A protein surface that mixes exposed hydrocarbon with charge poses a double problem: a binder must cover the nonpolar groups while compensating any polar group that it takes out of water. The site considered here, on a DUF3088 family protein from Alphaproteobacteria, is such a surface, assembled from strands, a helix and neighbouring loops.

Target sequence: MLETGQDILFLLTGAWGDGEGGPWLCADCCTMEGAIKVNPHWAEAVTLVRVDYARPRAEIVALLDADHQNAPTLILSPDTVAHIEPEAVVNGRRIYTDPKAICRQLAACYTGAQPK

Starting binder sequence: GPSLEEMSDEEVEAVAKEMVEEMSEEELIHFVLRKNQETRERGESVERLLEAAIIVMRIAREAAAAQ

The binder is a helical minibinder of 67 residues that meets the target with its second and third helices. Each step below ranks a variant against the best design so far. All structures and binding outcomes are computed by a model rather than measured.

## Step 1: E26S

Binder E26, in helix 2, lies against target P78 and forms a salt bridge with target R93. With E26S, predicted affinity rises sharply, and the replacement is carried forward. Serine gives up both contacts and hydrogen-bonds to the backbone of target G5, suggesting that a small, neutral polar group suits this loop better than a carboxylate.

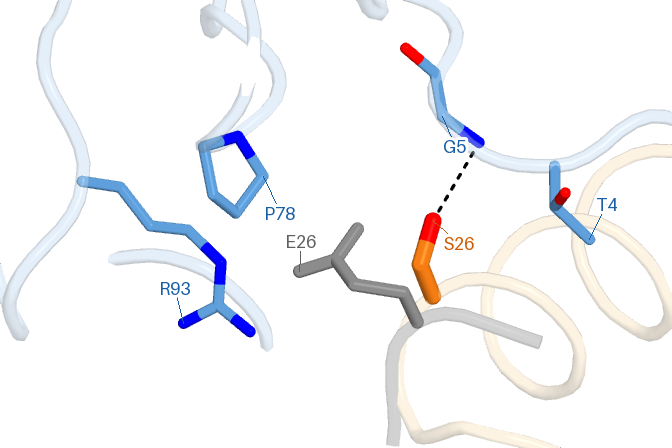
E26S, with the old side chain in gray, the new one in orange, and target T4, G5, P78 and R93 in blue. The close-ups each come from a single predicted structure, whose polar contacts are dashed; the text follows the consensus of the predictions, so the two can differ.

## Step 2: S26D

Here S26D is examined, replacing the serine that bonds to target G5. Predicted binding is greatly diminished, so serine stays. Aspartate loses the hydrogen bond and only grazes target T4, G5 and P78. Both acids rank below serine, so negative charge is probably unwelcome here.

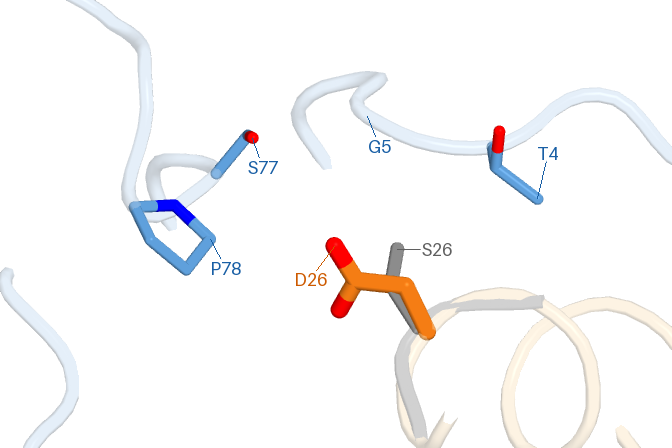
S26D beside target T4, G5, S77 and P78.

## Step 3: L33W+R34N

In helix 2, binder L33 contacts target I8, V49 and E59, while binder R34 hydrogen-bonds to target Q6 and T47. Owing to L33W+R34N, the modelled interaction is severely undermined, and neither replacement is kept. The variant cannot be placed reliably on the target. Tryptophan may crowd the strands, or asparagine may fall short of arginine's partners, but the effects cannot be separated.

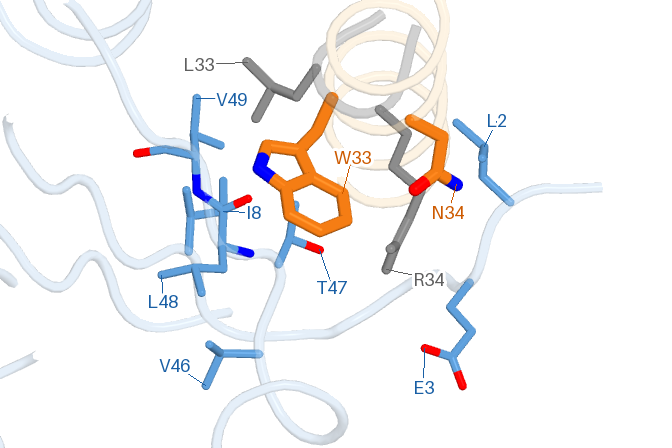
L33W+R34N laid onto the earlier design's pose, near target I8, T47 and V49.

## Step 4: H30A

Binder H30, in helix 2, rests against target Q6, I8 and T47, hydrogen-bonding to T47 and the Q6 backbone. The H30A variant is predicted to bind far less tightly than the best design so far. Its binding geometry is uncertain, but a methyl group can supply neither the ring's surface nor its hydrogen bonds, which plausibly explains the loss.

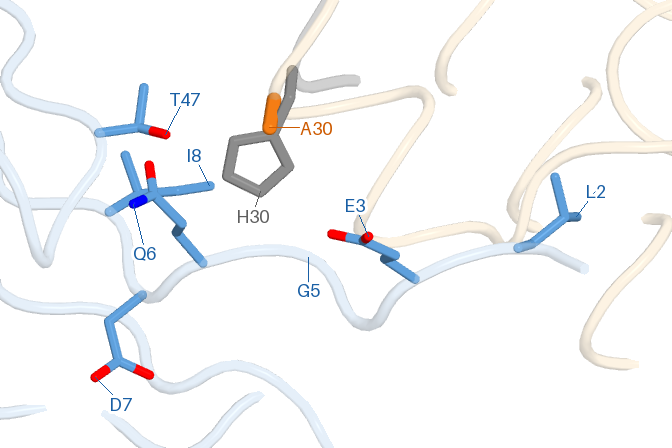
H30A with target Q6, I8, T47 and their neighbours.

## Step 5: I29V+L33F

I29V+L33F shortens binder I29, which touches target L63 from helix 2, and enlarges binder L33, which touches target I8, V49 and E59. Computed affinity falls steeply, and the pair is set aside. No dependable arrangement of the complex emerges. An aromatic ring may be too bulky at position 33, although neither this step nor step 3 tests that alone.

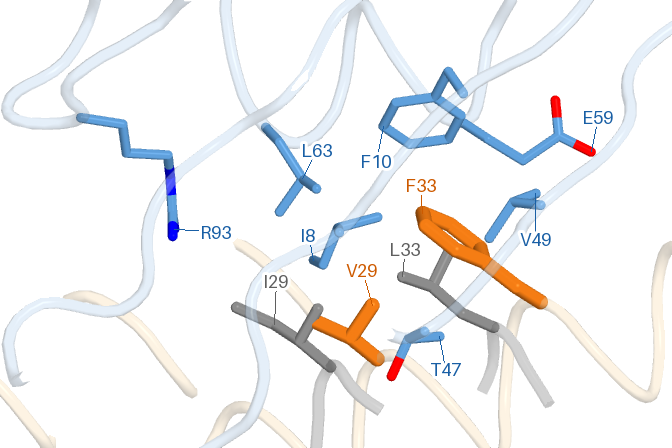
I29V+L33F among target I8, F10, V49, E59 and L63.

## Step 6: N36K

This step examines N36K, at a helix 2 asparagine that hydrogen-bonds to target E59. Binding is predicted to be much diminished, and asparagine stays. Lysine could in principle pair with the glutamate, but the model finds no convincing placement for the variant, so contacts cannot explain the result.

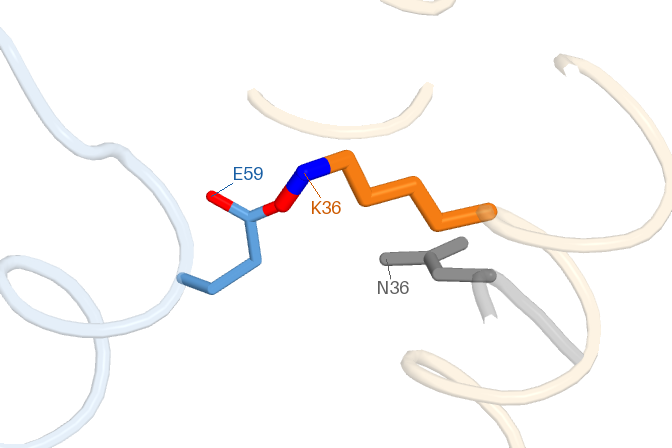
N36K beside target E59.

## Step 7: E25W

Binder E25, near the start of helix 2, forms a salt bridge with target R93. With E25W, the computed interaction is badly undermined. The bound geometry is unresolved. The likely cost is the lost charge pair, for which a large neutral ring appears to be no substitute.

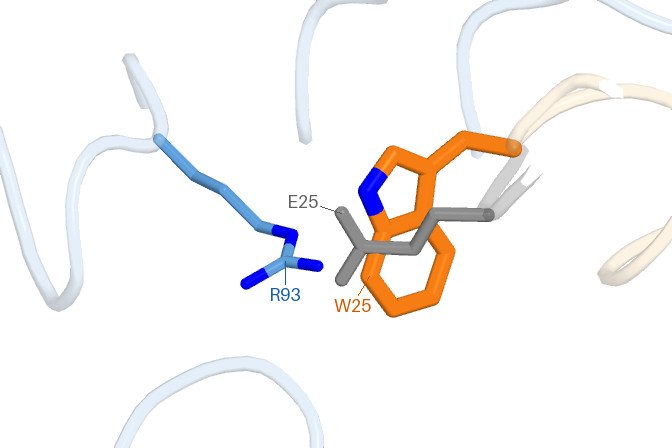
E25W laid onto the earlier design's pose, with target R93.

## Step 8: R40E

Toward the other end of helix 2, binder R40 forms a salt bridge with target E59. The R40E variant is expected to bind far less tightly than the best design so far. Its position on the target is uncertain, but reversing the charge would presumably turn an attraction into a repulsion.

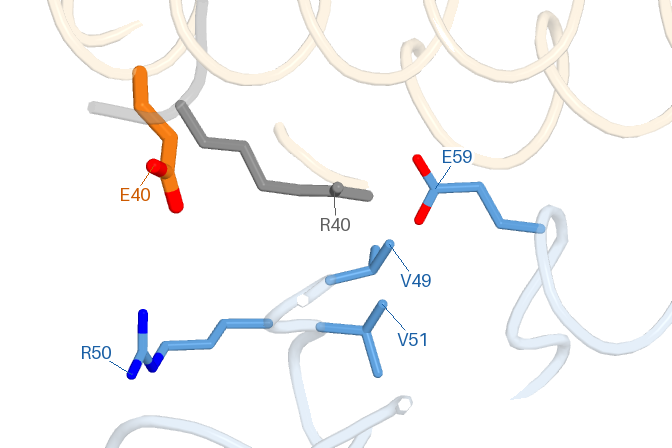
R40E with target V49, R50, V51 and E59.

## Step 9: H30V+R40N

H30V+R40N replaces both the histidine that meets target Q6, I8 and T47 and the arginine paired with target E59. Predicted affinity drops sharply, and both original residues stay. There is no trustworthy structure to inspect. Valine lacks histidine's polar atoms and asparagine lacks arginine's charge, so either or both may be responsible.

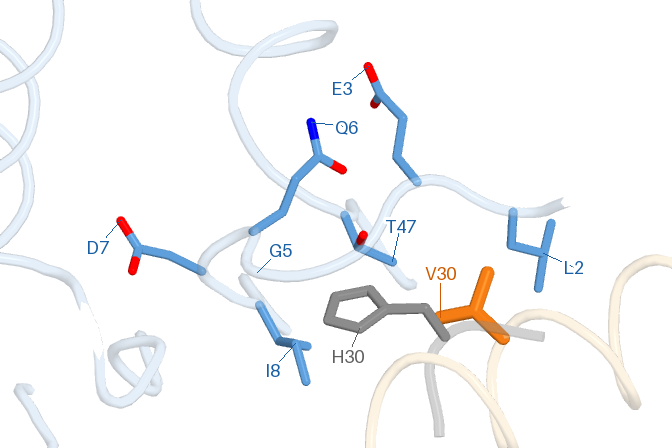
H30V, with the variant laid onto the earlier design's pose near target Q6, I8 and T47.

## Step 10: R40G

Here R40G is examined, removing the side chain that pairs with target E59. Modelled binding is greatly diminished, and the complex is poorly defined. Since glycine adds no repelling charge, the salt bridge itself probably matters, although glycine may also loosen the helix.

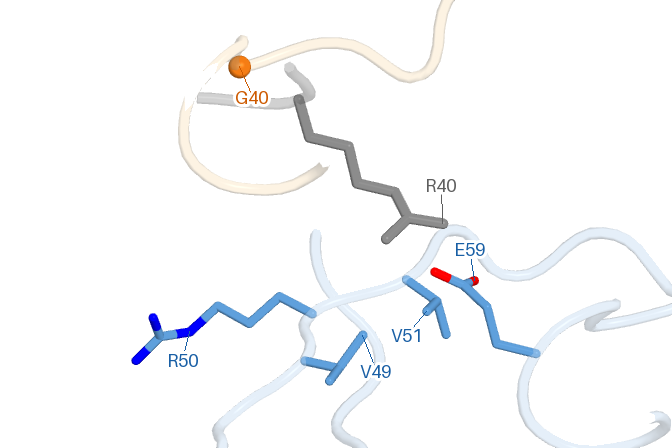
R40G laid onto the earlier design's pose, with target V49, R50, V51 and E59.

## Step 11: N36R

N36R exchanges the amide that hydrogen-bonds to target E59 for a guanidinium group. As a result, the predicted interaction is severely undermined. The model settles on no reliable geometry. Together with N36K, this suggests that a long cation is unsuitable here, perhaps because binder R40, one turn away, already engages the same glutamate.

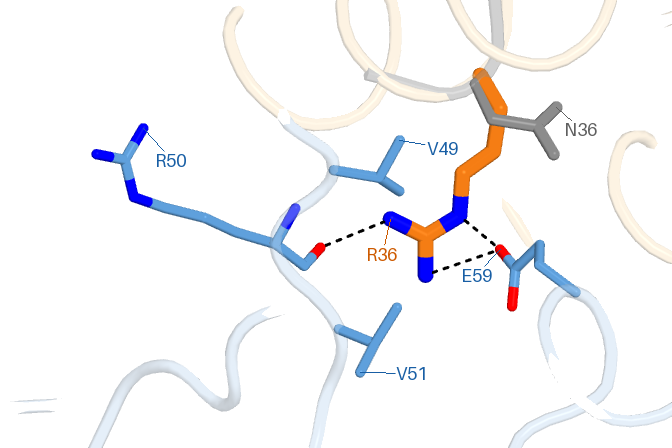
N36R with target V49, R50, V51 and E59.

## Step 12: I29W

Binder I29 makes a nonpolar contact with target L63. The I29W variant is computed to bind far less tightly than the best design so far, which still carries only E26S. New contacts cannot be assigned with confidence, but the indole may be too large for the space between the proteins.

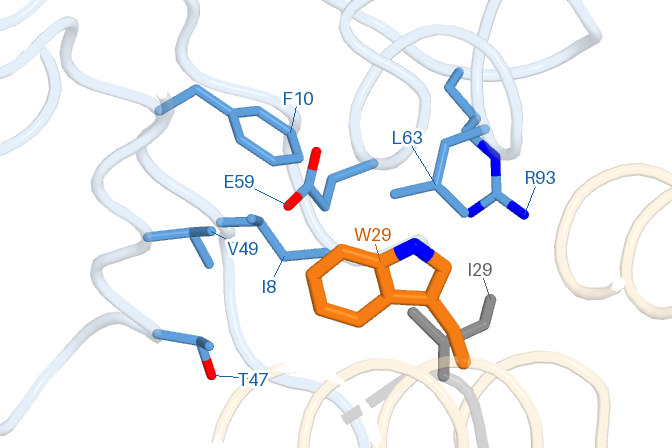
I29W among target I8, F10, L63 and R93.

## Step 13: F31L

Binder F31, in helix 2, leans on L2 near the target's amino terminus. With F31L, predicted affinity goes up, and the replacement joins E26S. Leucine makes no persistent contact with the target, so the contacts do not explain the gain.

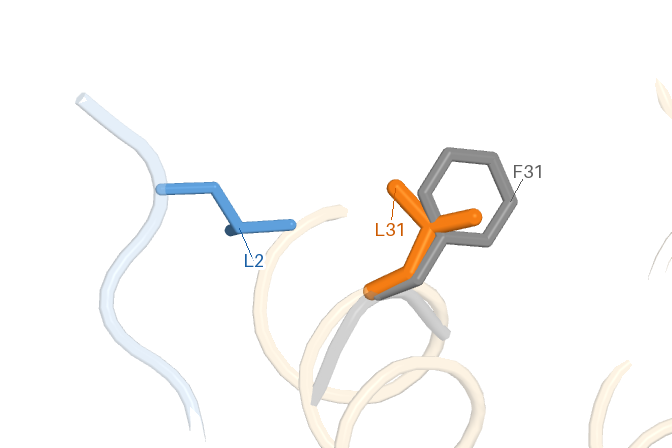
F31L beside target L2.

## Step 14: S3D+N36F

This step examines S3D+N36F. Binder S3 lies in a loop with no lasting target contact, while binder N36 hydrogen-bonds to target E59. Predicted binding is enhanced, and both replacements are carried forward.

Binder D3 remains unengaged, whereas F36 lies across target A58, E59 and A62. In helix 3, binder L50 gains contacts with target P56, A58 and V61. Meanwhile, binder H30 and R34 lose a packing contact and a hydrogen bond, respectively, with target Q6, and binder L33 leaves target V49. Broader nonpolar coverage of the target helix is a plausible reason for the gain, but neither replacement is tested alone.

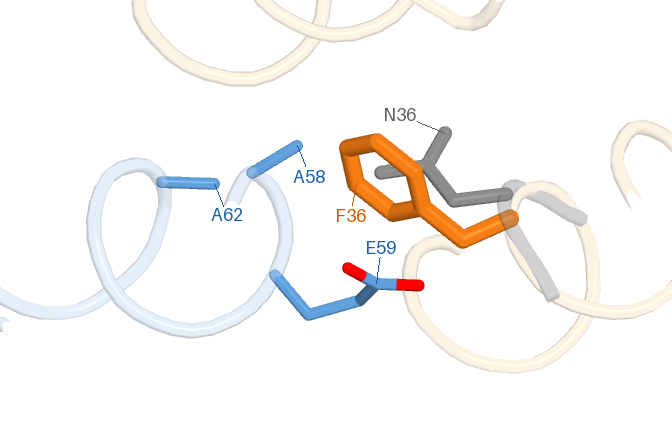
N36F, with the old binder laid onto the new pose beside target A58, E59 and A62.

## Step 15: I29A

I29A trims the side chain that touches target L63 to a methyl group. The modelled interaction is essentially undisturbed, and isoleucine is retained. Alanine only brushes target L63 and R93, but binder L33 now reaches L63, while binder E25 and R61 settle against target R93 and N91, respectively. These adjustments may compensate, so the position seems to tolerate lost volume better than added bulk.

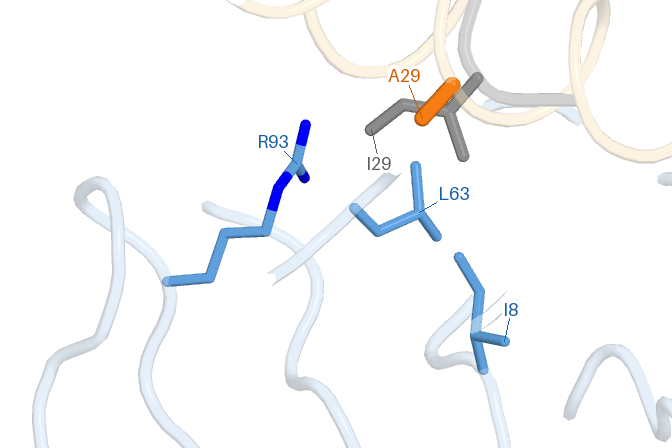
I29A with target I8, L63 and R93.

## Step 16: A53W

Binder A53, in helix 3, makes only glancing contact with target A62. The A53W variant is predicted to bind far less tightly than the best design so far. Tryptophan finds no stable partner on the target, although binder M57 gains a contact with target A62. These contacts do not account for the loss; the large ring may disturb the arrangement of the binder's helices.

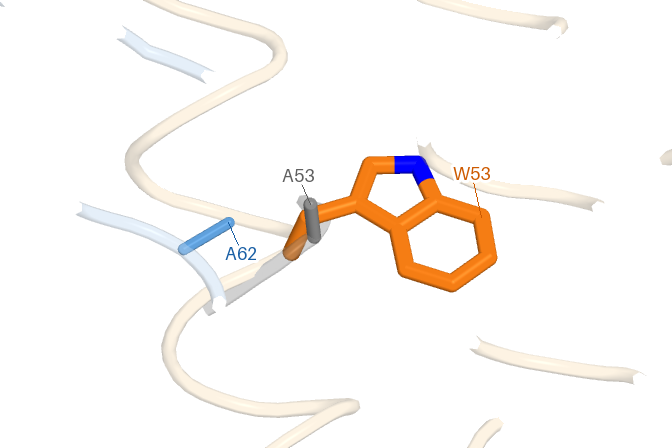
A53W beside target A62.

## Step 17: R40G

R40G again removes the arginine paired with target E59, now in a binder containing F36. Computed affinity falls steeply, and arginine stays. The variant has no well-defined place on the target. The added nonpolar contacts apparently cannot offset the missing salt bridge, the flexibility of glycine, or both.

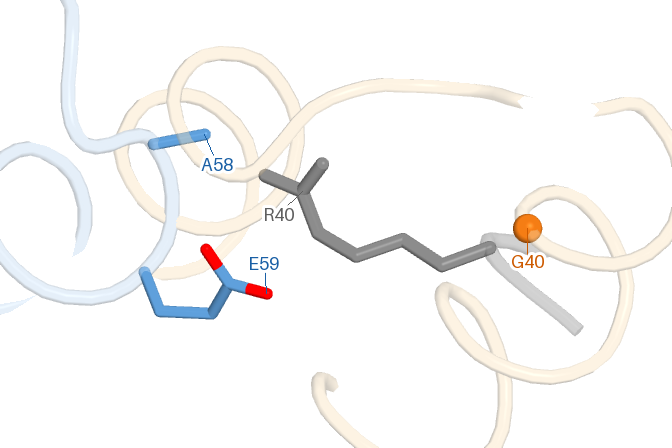
R40G laid onto the earlier design's pose, with target A58 and E59.

## The best design and the preferences of the site

The best design overall is that of step 14, carrying S3D+E26S+F31L+N36F. Its predicted binding is far better than that of the start, and its interface is modelled with confidence.

Final binder sequence: GPDLEEMSDEEVEAVAKEMVEEMSESELIHLVLRKFQETRERGESVERLLEAAIIVMRIAREAAAAQ

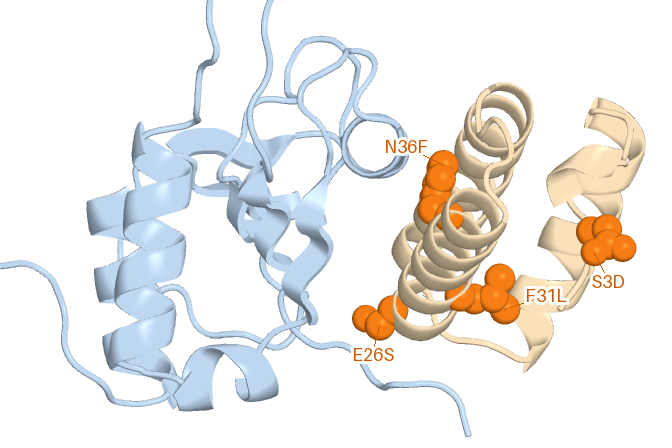
The whole final complex, with the target in pale blue, the binder in pale orange, and side chains that differ from the start as orange spheres.

The predictions favor a helix 2 with a largely nonpolar centre and a charge pair toward each end: an acid at binder position 25 for target R93, and arginine at 40 for target E59. Between them, binder H30 contacts target E3, I8 and T47 and hydrogen-bonds to T47, while binder L33 covers target I8, F10 and E59. Phenylalanine at 36, favored in combination with S3D, lies on the target helix. From helix 3, binder L50 and M57 extend that nonpolar cover.

The predictions also favor a small, neutral serine at binder position 26, leucine over phenylalanine at 31, and either isoleucine or alanine at 29. They disfavor acids at 26, long cations at 36, tryptophan at 25, 29 or 53, and loss of H30 or R40. Aromatic residues at 33 also appear best avoided, although that evidence comes only from paired replacements.